# Reshaping a nanobody interface with a hemerythrin-like protein

The target was a hemerythrin-like domain-containing protein from Candidatus Moranbacteria.

Target sequence: MNREIIIELKDEHRRIITLLNEVDMNGSQEKVKELILALQGIVVQHLHKEDTLIYPELLHSKNESIIMLGNGFLHSMTEYSVIFVDVTRRILESTNQFDSLLKEDYKKIKDKIKDRIFIEEKALFPVYEGLGEKQL

Starting nanobody, numbered sequentially along the chain: EVQLVESGGGVVQPGGSLRLSCVASRIILIYNLMAWYRQTPGNQRDWLATIFGNDHKFYADSVKGRFTVSRDNAKNTVYLQMNSLRPEDTALYYCRDWLNDYWGQGTLVTVSS

All structures and binding effects described here came from computation, and none from measurement.

## CDR2 and CDR3 along the target's helices

In round 1, H56L+L99F seemed favorable to predicted binding when placed in the starting design. In the binder's CDR2, H56 had rested against target V127, whereas L56 kept that contact and also reached target S65 and L69. Leucine is flexible and nonpolar, which plausibly suited this largely hydrophobic patch. In CDR3, F99 lay over target G72 and F73, just as L99 had. Glycine leaves an open spot on a helix, and a flat ring can cover it while meeting a neighboring aromatic.

The binder also shifted. Its F52 gained target M68, its F58 gained target V127, and its N54 formed a backbone hydrogen bond to target S65. Meanwhile, binder Y31 left target S65, and binder L33 left target L69 and A123. Neither change could be credited alone, and both were carried forward in the running best.

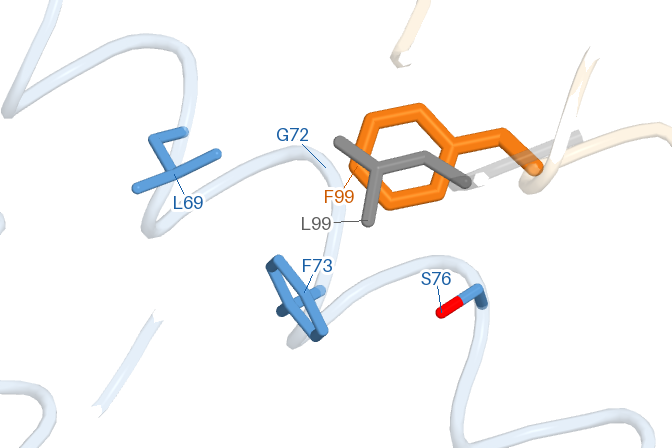
L99F is shown near target L69, G72, F73 and S76, with the old side chain in gray, the new one in orange and target residues in blue. In every panel, a dashed line is a polar contact in that particular model; the text goes by what most predictions agree on, which may be fewer bonds.

In round 2, the L56N+D101Y variant's predicted hold on the target was far looser than that of the running best. Binder L56 had nestled against target S65, L69 and V127, while D101 in CDR3 only grazed target K112. The variant could not be placed reliably on the target, so its new contacts were unknown. A polar amide may have suited the nonpolar patch poorly, or tyrosine may have disturbed CDR3, but the pairing left this open.

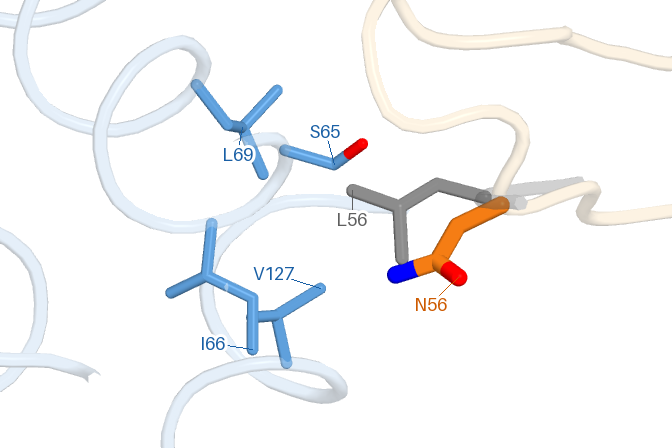
L56N is shown near target S65, I66, L69 and V127, with the variant laid onto the earlier design's pose.

In round 3, F52L was predicted to reduce affinity sharply compared with the running best. F52 in CDR2 had pressed against target M68 and L69, and with leucine there, no dependable binding arrangement emerged. Both residues are hydrophobic, so the result suggested that this site also called for the breadth or flat shape of the ring.

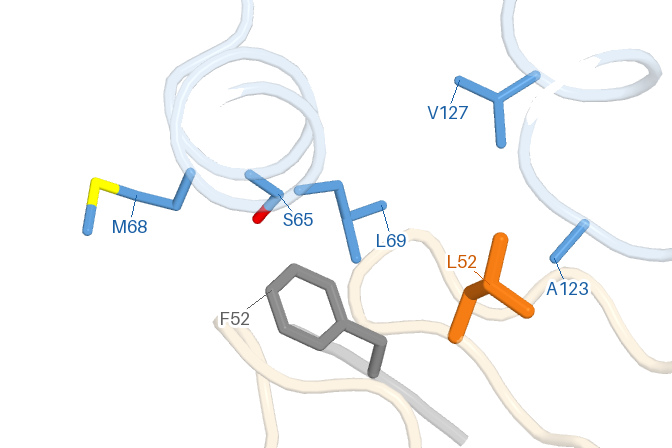
F52L is shown with target S65, M68, L69, A123 and V127.

## Side chains facing target I119, V127 and F73

With W98F in place in round 4, the modelled target was engaged worse than by the running best. W98 in CDR3 had leaned on target D115, R116 and I119 and formed a hydrogen bond to D115. F98 retained R116 and I119 but lost D115 altogether. Tryptophan combines a broad ring system with an NH donor, whereas phenylalanine is smaller and has no side-chain donor. That combination probably suited a site where an acidic group lay beside nonpolar surface.

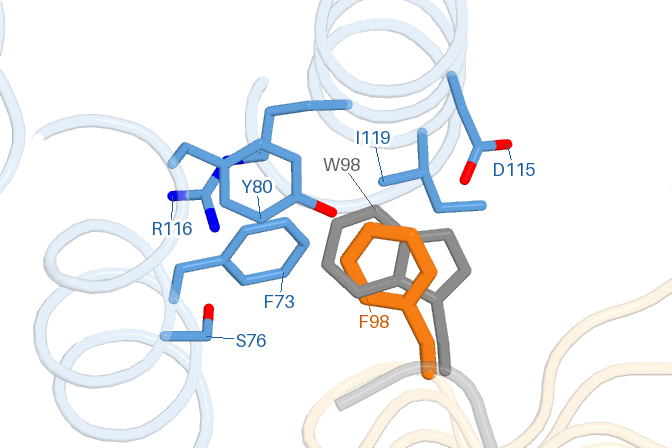
W98F is shown among target F73, S76, Y80, D115, R116 and I119.

With F58V in place in round 5, the binder appeared to underperform the running best in the prediction. F58 in CDR2 had covered target A123 and V127, while V58 touched target K122 instead. Nearby, binder N54 lost its backbone hydrogen bond to target S65, and binder L56 came away from target S65 and L69. Valine branches close to the backbone and may have unsettled the loop, so the cost could have come from these neighbors rather than from the missing ring.

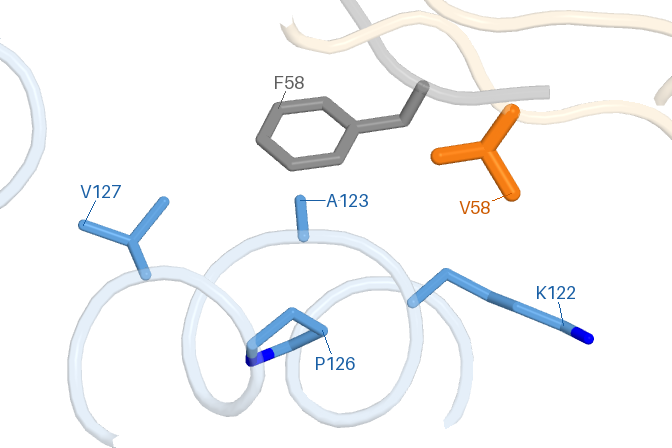
F58V is shown beside target K122, A123, P126 and V127.

In round 6, L33A conferred greatly diminished predicted binding, judged against the running best. L33 in CDR1 had met target F73, but the short A33 made no lasting contact and the binder moved. Its F52 traded target M68 for A123, and its W98 lost both its packing and its hydrogen bond with target D115. Leucine's modest contact therefore seemed to act as a prop, keeping the other loops in position.

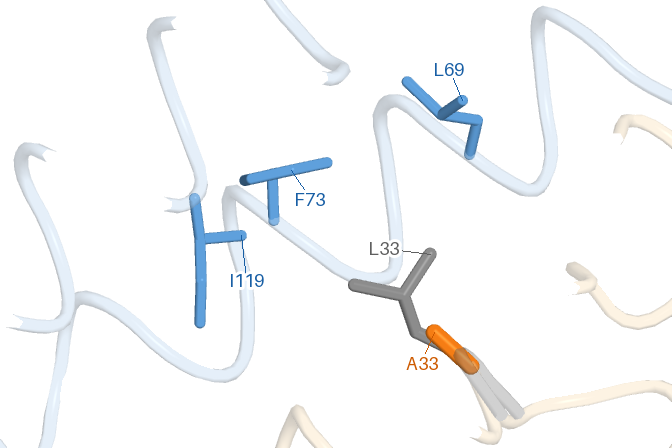
L33A is shown with target L69, F73 and I119.

## CDR3 and binder position 58

In round 7, D101P seemed strongly unfavorable to predicted binding when placed in the running best. D101 had only brushed target K112, yet the proline variant gave no trustworthy complex. So slight a contact did not explain the result. Proline removes both the charge and the backbone NH, and it restricts the chain, so CDR3 may have lost a shape that aspartate supported.

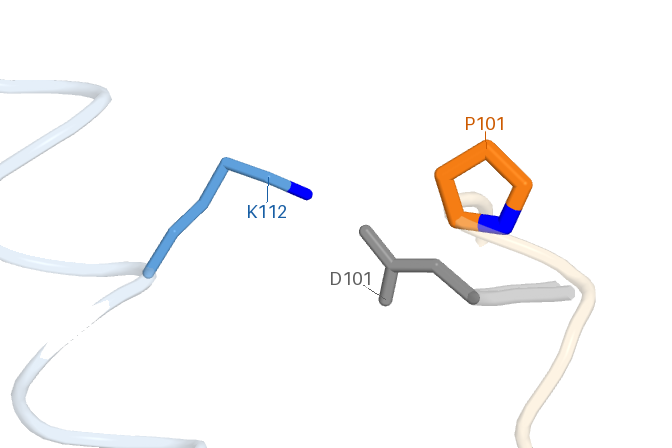
D101P is shown near target K112, with the variant laid onto the earlier design's pose.

In round 8, the F58Y+F99L variant's computed hold on the target was much looser than that of the running best. Binder F58 had contacted target A123 and V127, and binder F99 had covered target G72 and F73. The variant's placement was too uncertain to show what replaced these contacts. Tyrosine added a hydroxyl that may have been hard to accommodate, while leucine restored the starting residue at 99. Their separate effects could not be read from this pair.

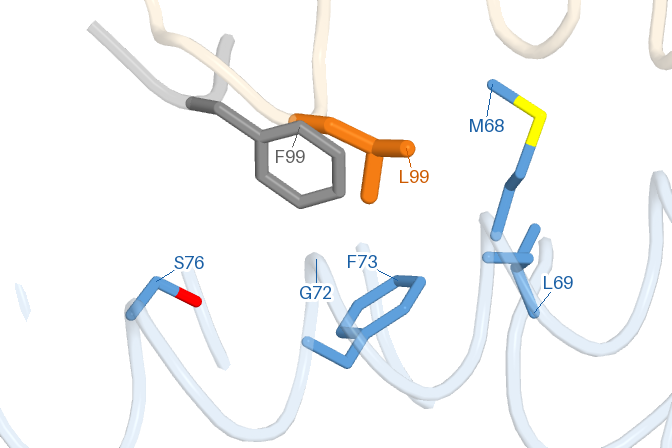
F99L is shown with target M68, L69, G72, F73 and S76.

In round 9, R96L was predicted to lower affinity severely compared with the running best. R96 in CDR3 had formed a salt bridge with target D115, and without it the model found no convincing way to seat the binder. Leucine has neither arginine's reach nor its positive charge. The charge pair likely helped fix the binder's orientation, something that nonpolar contact alone does less precisely.

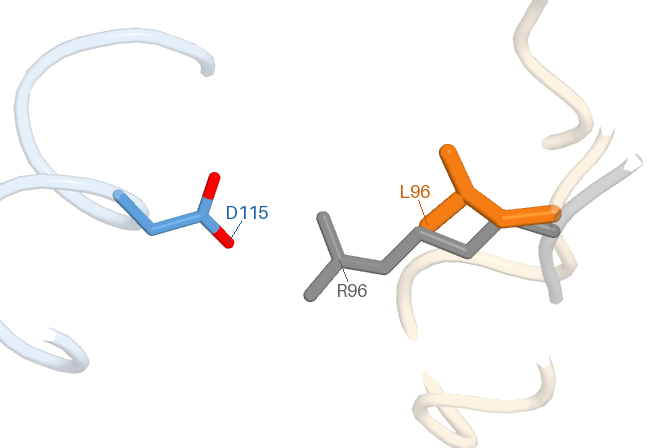
R96L is shown with target D115.

With F58L+F99M in place in round 10, the target was predicted to be engaged far worse than by the running best. The change removed the binder's rings from target A123 and V127 and from target G72 and F73, and no well-defined complex remained. Both replacements were hydrophobic but more flexible and differently shaped. Keeping the nonpolar character was apparently insufficient at one or both sites.

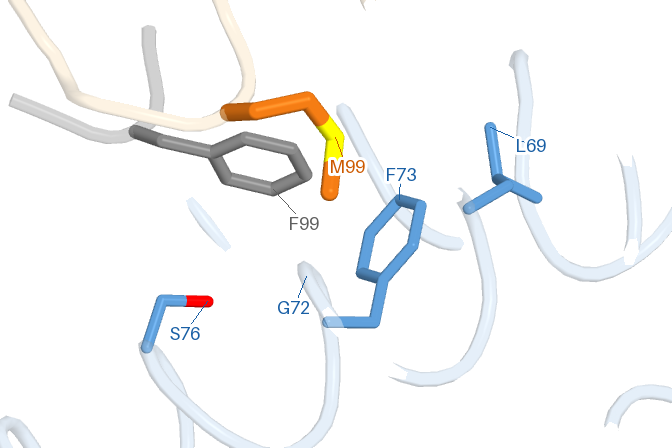
F99M is shown near target L69, G72, F73 and S76.

## The target surface from N63 to F73

With F52L+D55W in place in round 11, the binder appeared to fall far short of the running best in predicted binding. In CDR2, F52 had lain against target M68 and L69, while D55 hydrogen-bonded to target S65 and to N63 in a loop. The variant had no reliable docking position. Tryptophan could not mimic aspartate's compact pair of acceptor oxygens, but F52L had already been very costly alone. This round thus showed only that D55W did not rescue it.

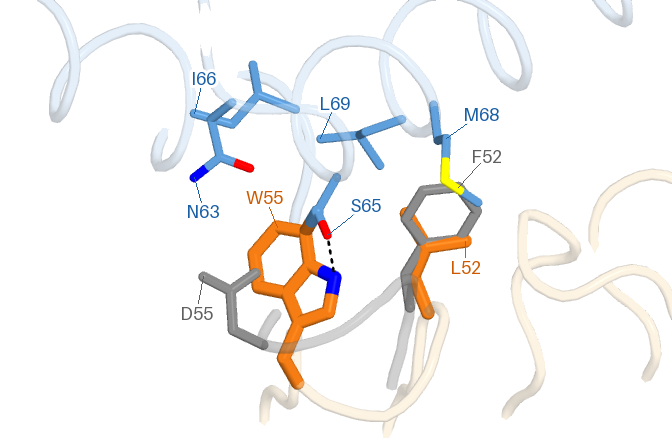
F52L and D55W are shown with target N63, S65, I66, M68 and L69.

In round 12, F52Y+L56I conferred markedly diminished computed binding relative to the running best. Binder F52 and L56 had shared target L69, with F52 also meeting target M68 and L56 meeting target S65 and V127. The variant's position on the target was unresolved. An added hydroxyl and a relocated branch are small chemical differences, which suggested a closely fitted patch, although either change could have been responsible.

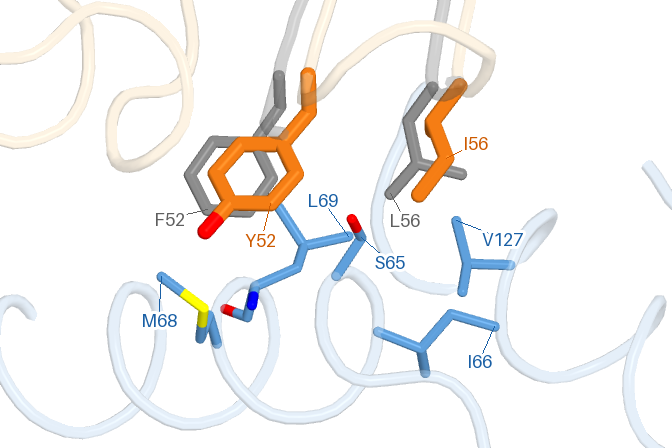
F52Y and L56I are shown among target S65, I66, M68, L69 and V127.

In round 13, F99M seemed highly unfavorable to predicted binding when placed in the running best. F99 had spanned target G72 and F73, whereas the methionine variant settled into no credible arrangement. A slender, mobile chain may have covered this shallow spot less well than a rigid ring, though leucine had made the same contacts in the starting design. F99M alone was enough to account for round 10, leaving the effect of F58L unknown.

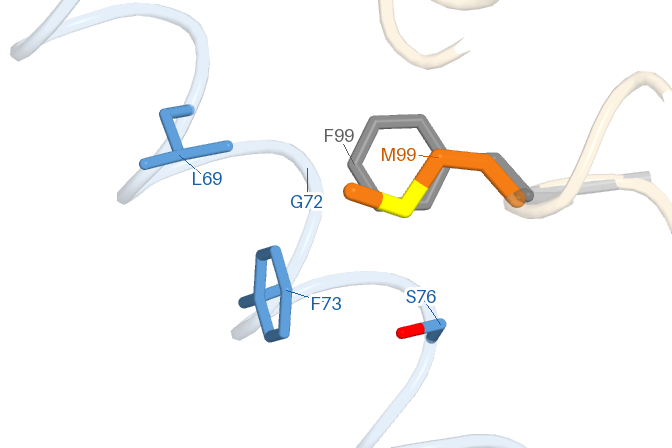
F99M is shown beside target L69, G72, F73 and S76.

## The end of CDR2

In round 14, the K57I variant's predicted hold on the target was firmer than that of the running best. Neither lysine nor isoleucine at this CDR2 position touched the target consistently. Binder F58 gained target P126, while the hydrogen bonds from the binder's N54 backbone to target S65 and from its W98 to target D115 were lost. These contacts did not explain the gain. Isoleucine favors an extended backbone and may have steadied the strand, or removing a positive charge may have helped. K57I joined the running best.

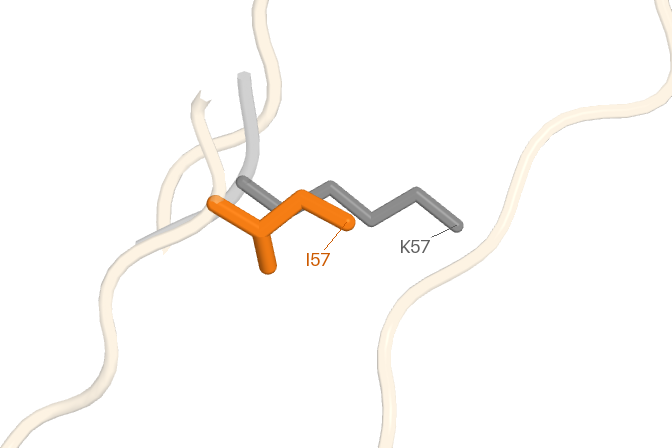
K57I is shown, with no target residue close enough to be drawn.

In round 15, F58N was predicted to enhance affinity compared with the running best. F58 had rested on target A123, P126 and V127, whereas N58 only skimmed target K122, A123 and P126. Elsewhere, binder T50 reached target A123, and binder W98 gained target F73 and recovered its hydrogen bond to target D115. The small polar residue may have tolerated this partly exposed position while letting its neighbors settle more closely. Valine had not helped in round 5, so smaller size alone was no explanation, although that comparison also differed at position 57. F58N was kept.

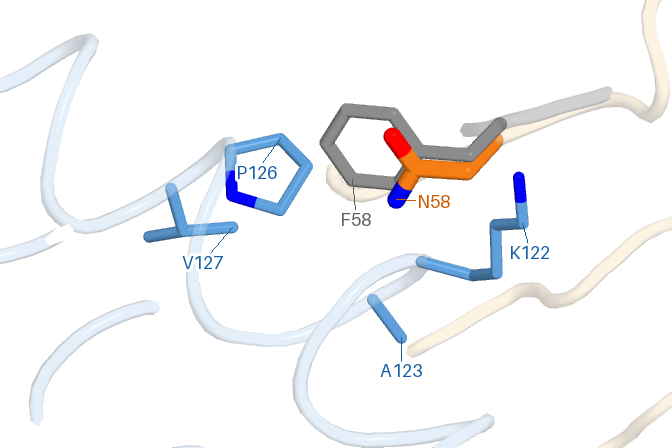
F58N is shown near target K122, A123, P126 and V127.

## The assembled interface

The best design overall carried H56L+K57I+F58N+L99F. It was predicted to bind far better than the starting nanobody, and its interface was modelled with confidence.

Its sequence was: EVQLVESGGGVVQPGGSLRLSCVASRIILIYNLMAWYRQTPGNQRDWLATIFGNDLINYADSVKGRFTVSRDNAKNTVYLQMNSLRPEDTALYYCRDWFNDYWGQGTLVTVSS

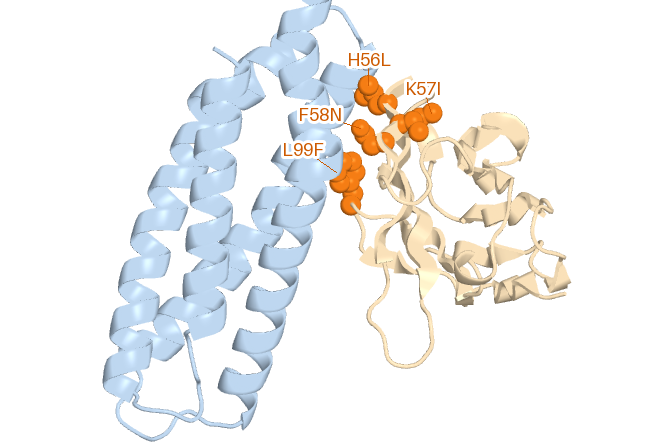
The whole final complex is shown with the target in pale blue, the binder in pale orange and the side chains that differ from the start as orange spheres.

The predictions favored closely fitted nonpolar side chains along the target's helices. Binder F52 supplied a ring against target S65, M68 and L69, with binder L56 beside it on target S65, I66 and L69. Binder F99 covered target G72 and F73, and binder L33 supplied aliphatic bulk against target F73 and A123. Binder Y31, W47 and T50 added contacts with target M68, F118 and K122, and A123, respectively, but were never varied.

At target D115, the predictions favored a positive partner in binder R96 and a large aromatic donor in binder W98, which also met target F73, R116 and I119. Toward the edge, they favored isoleucine at binder position 57 followed by asparagine at 58, and keeping aspartate at 101, although these made little or no direct contact.

The predictions argued against trimming binder L33 or W98, neutralizing R96, or introducing leucine at 52, valine at 58, methionine at 99 or proline at 101. Changes seen only in unfavorable pairs remained individually uncertain. Overall, the models favored preserving the shape of the nonpolar contacts and the charge pair, while adjusting the end of CDR2.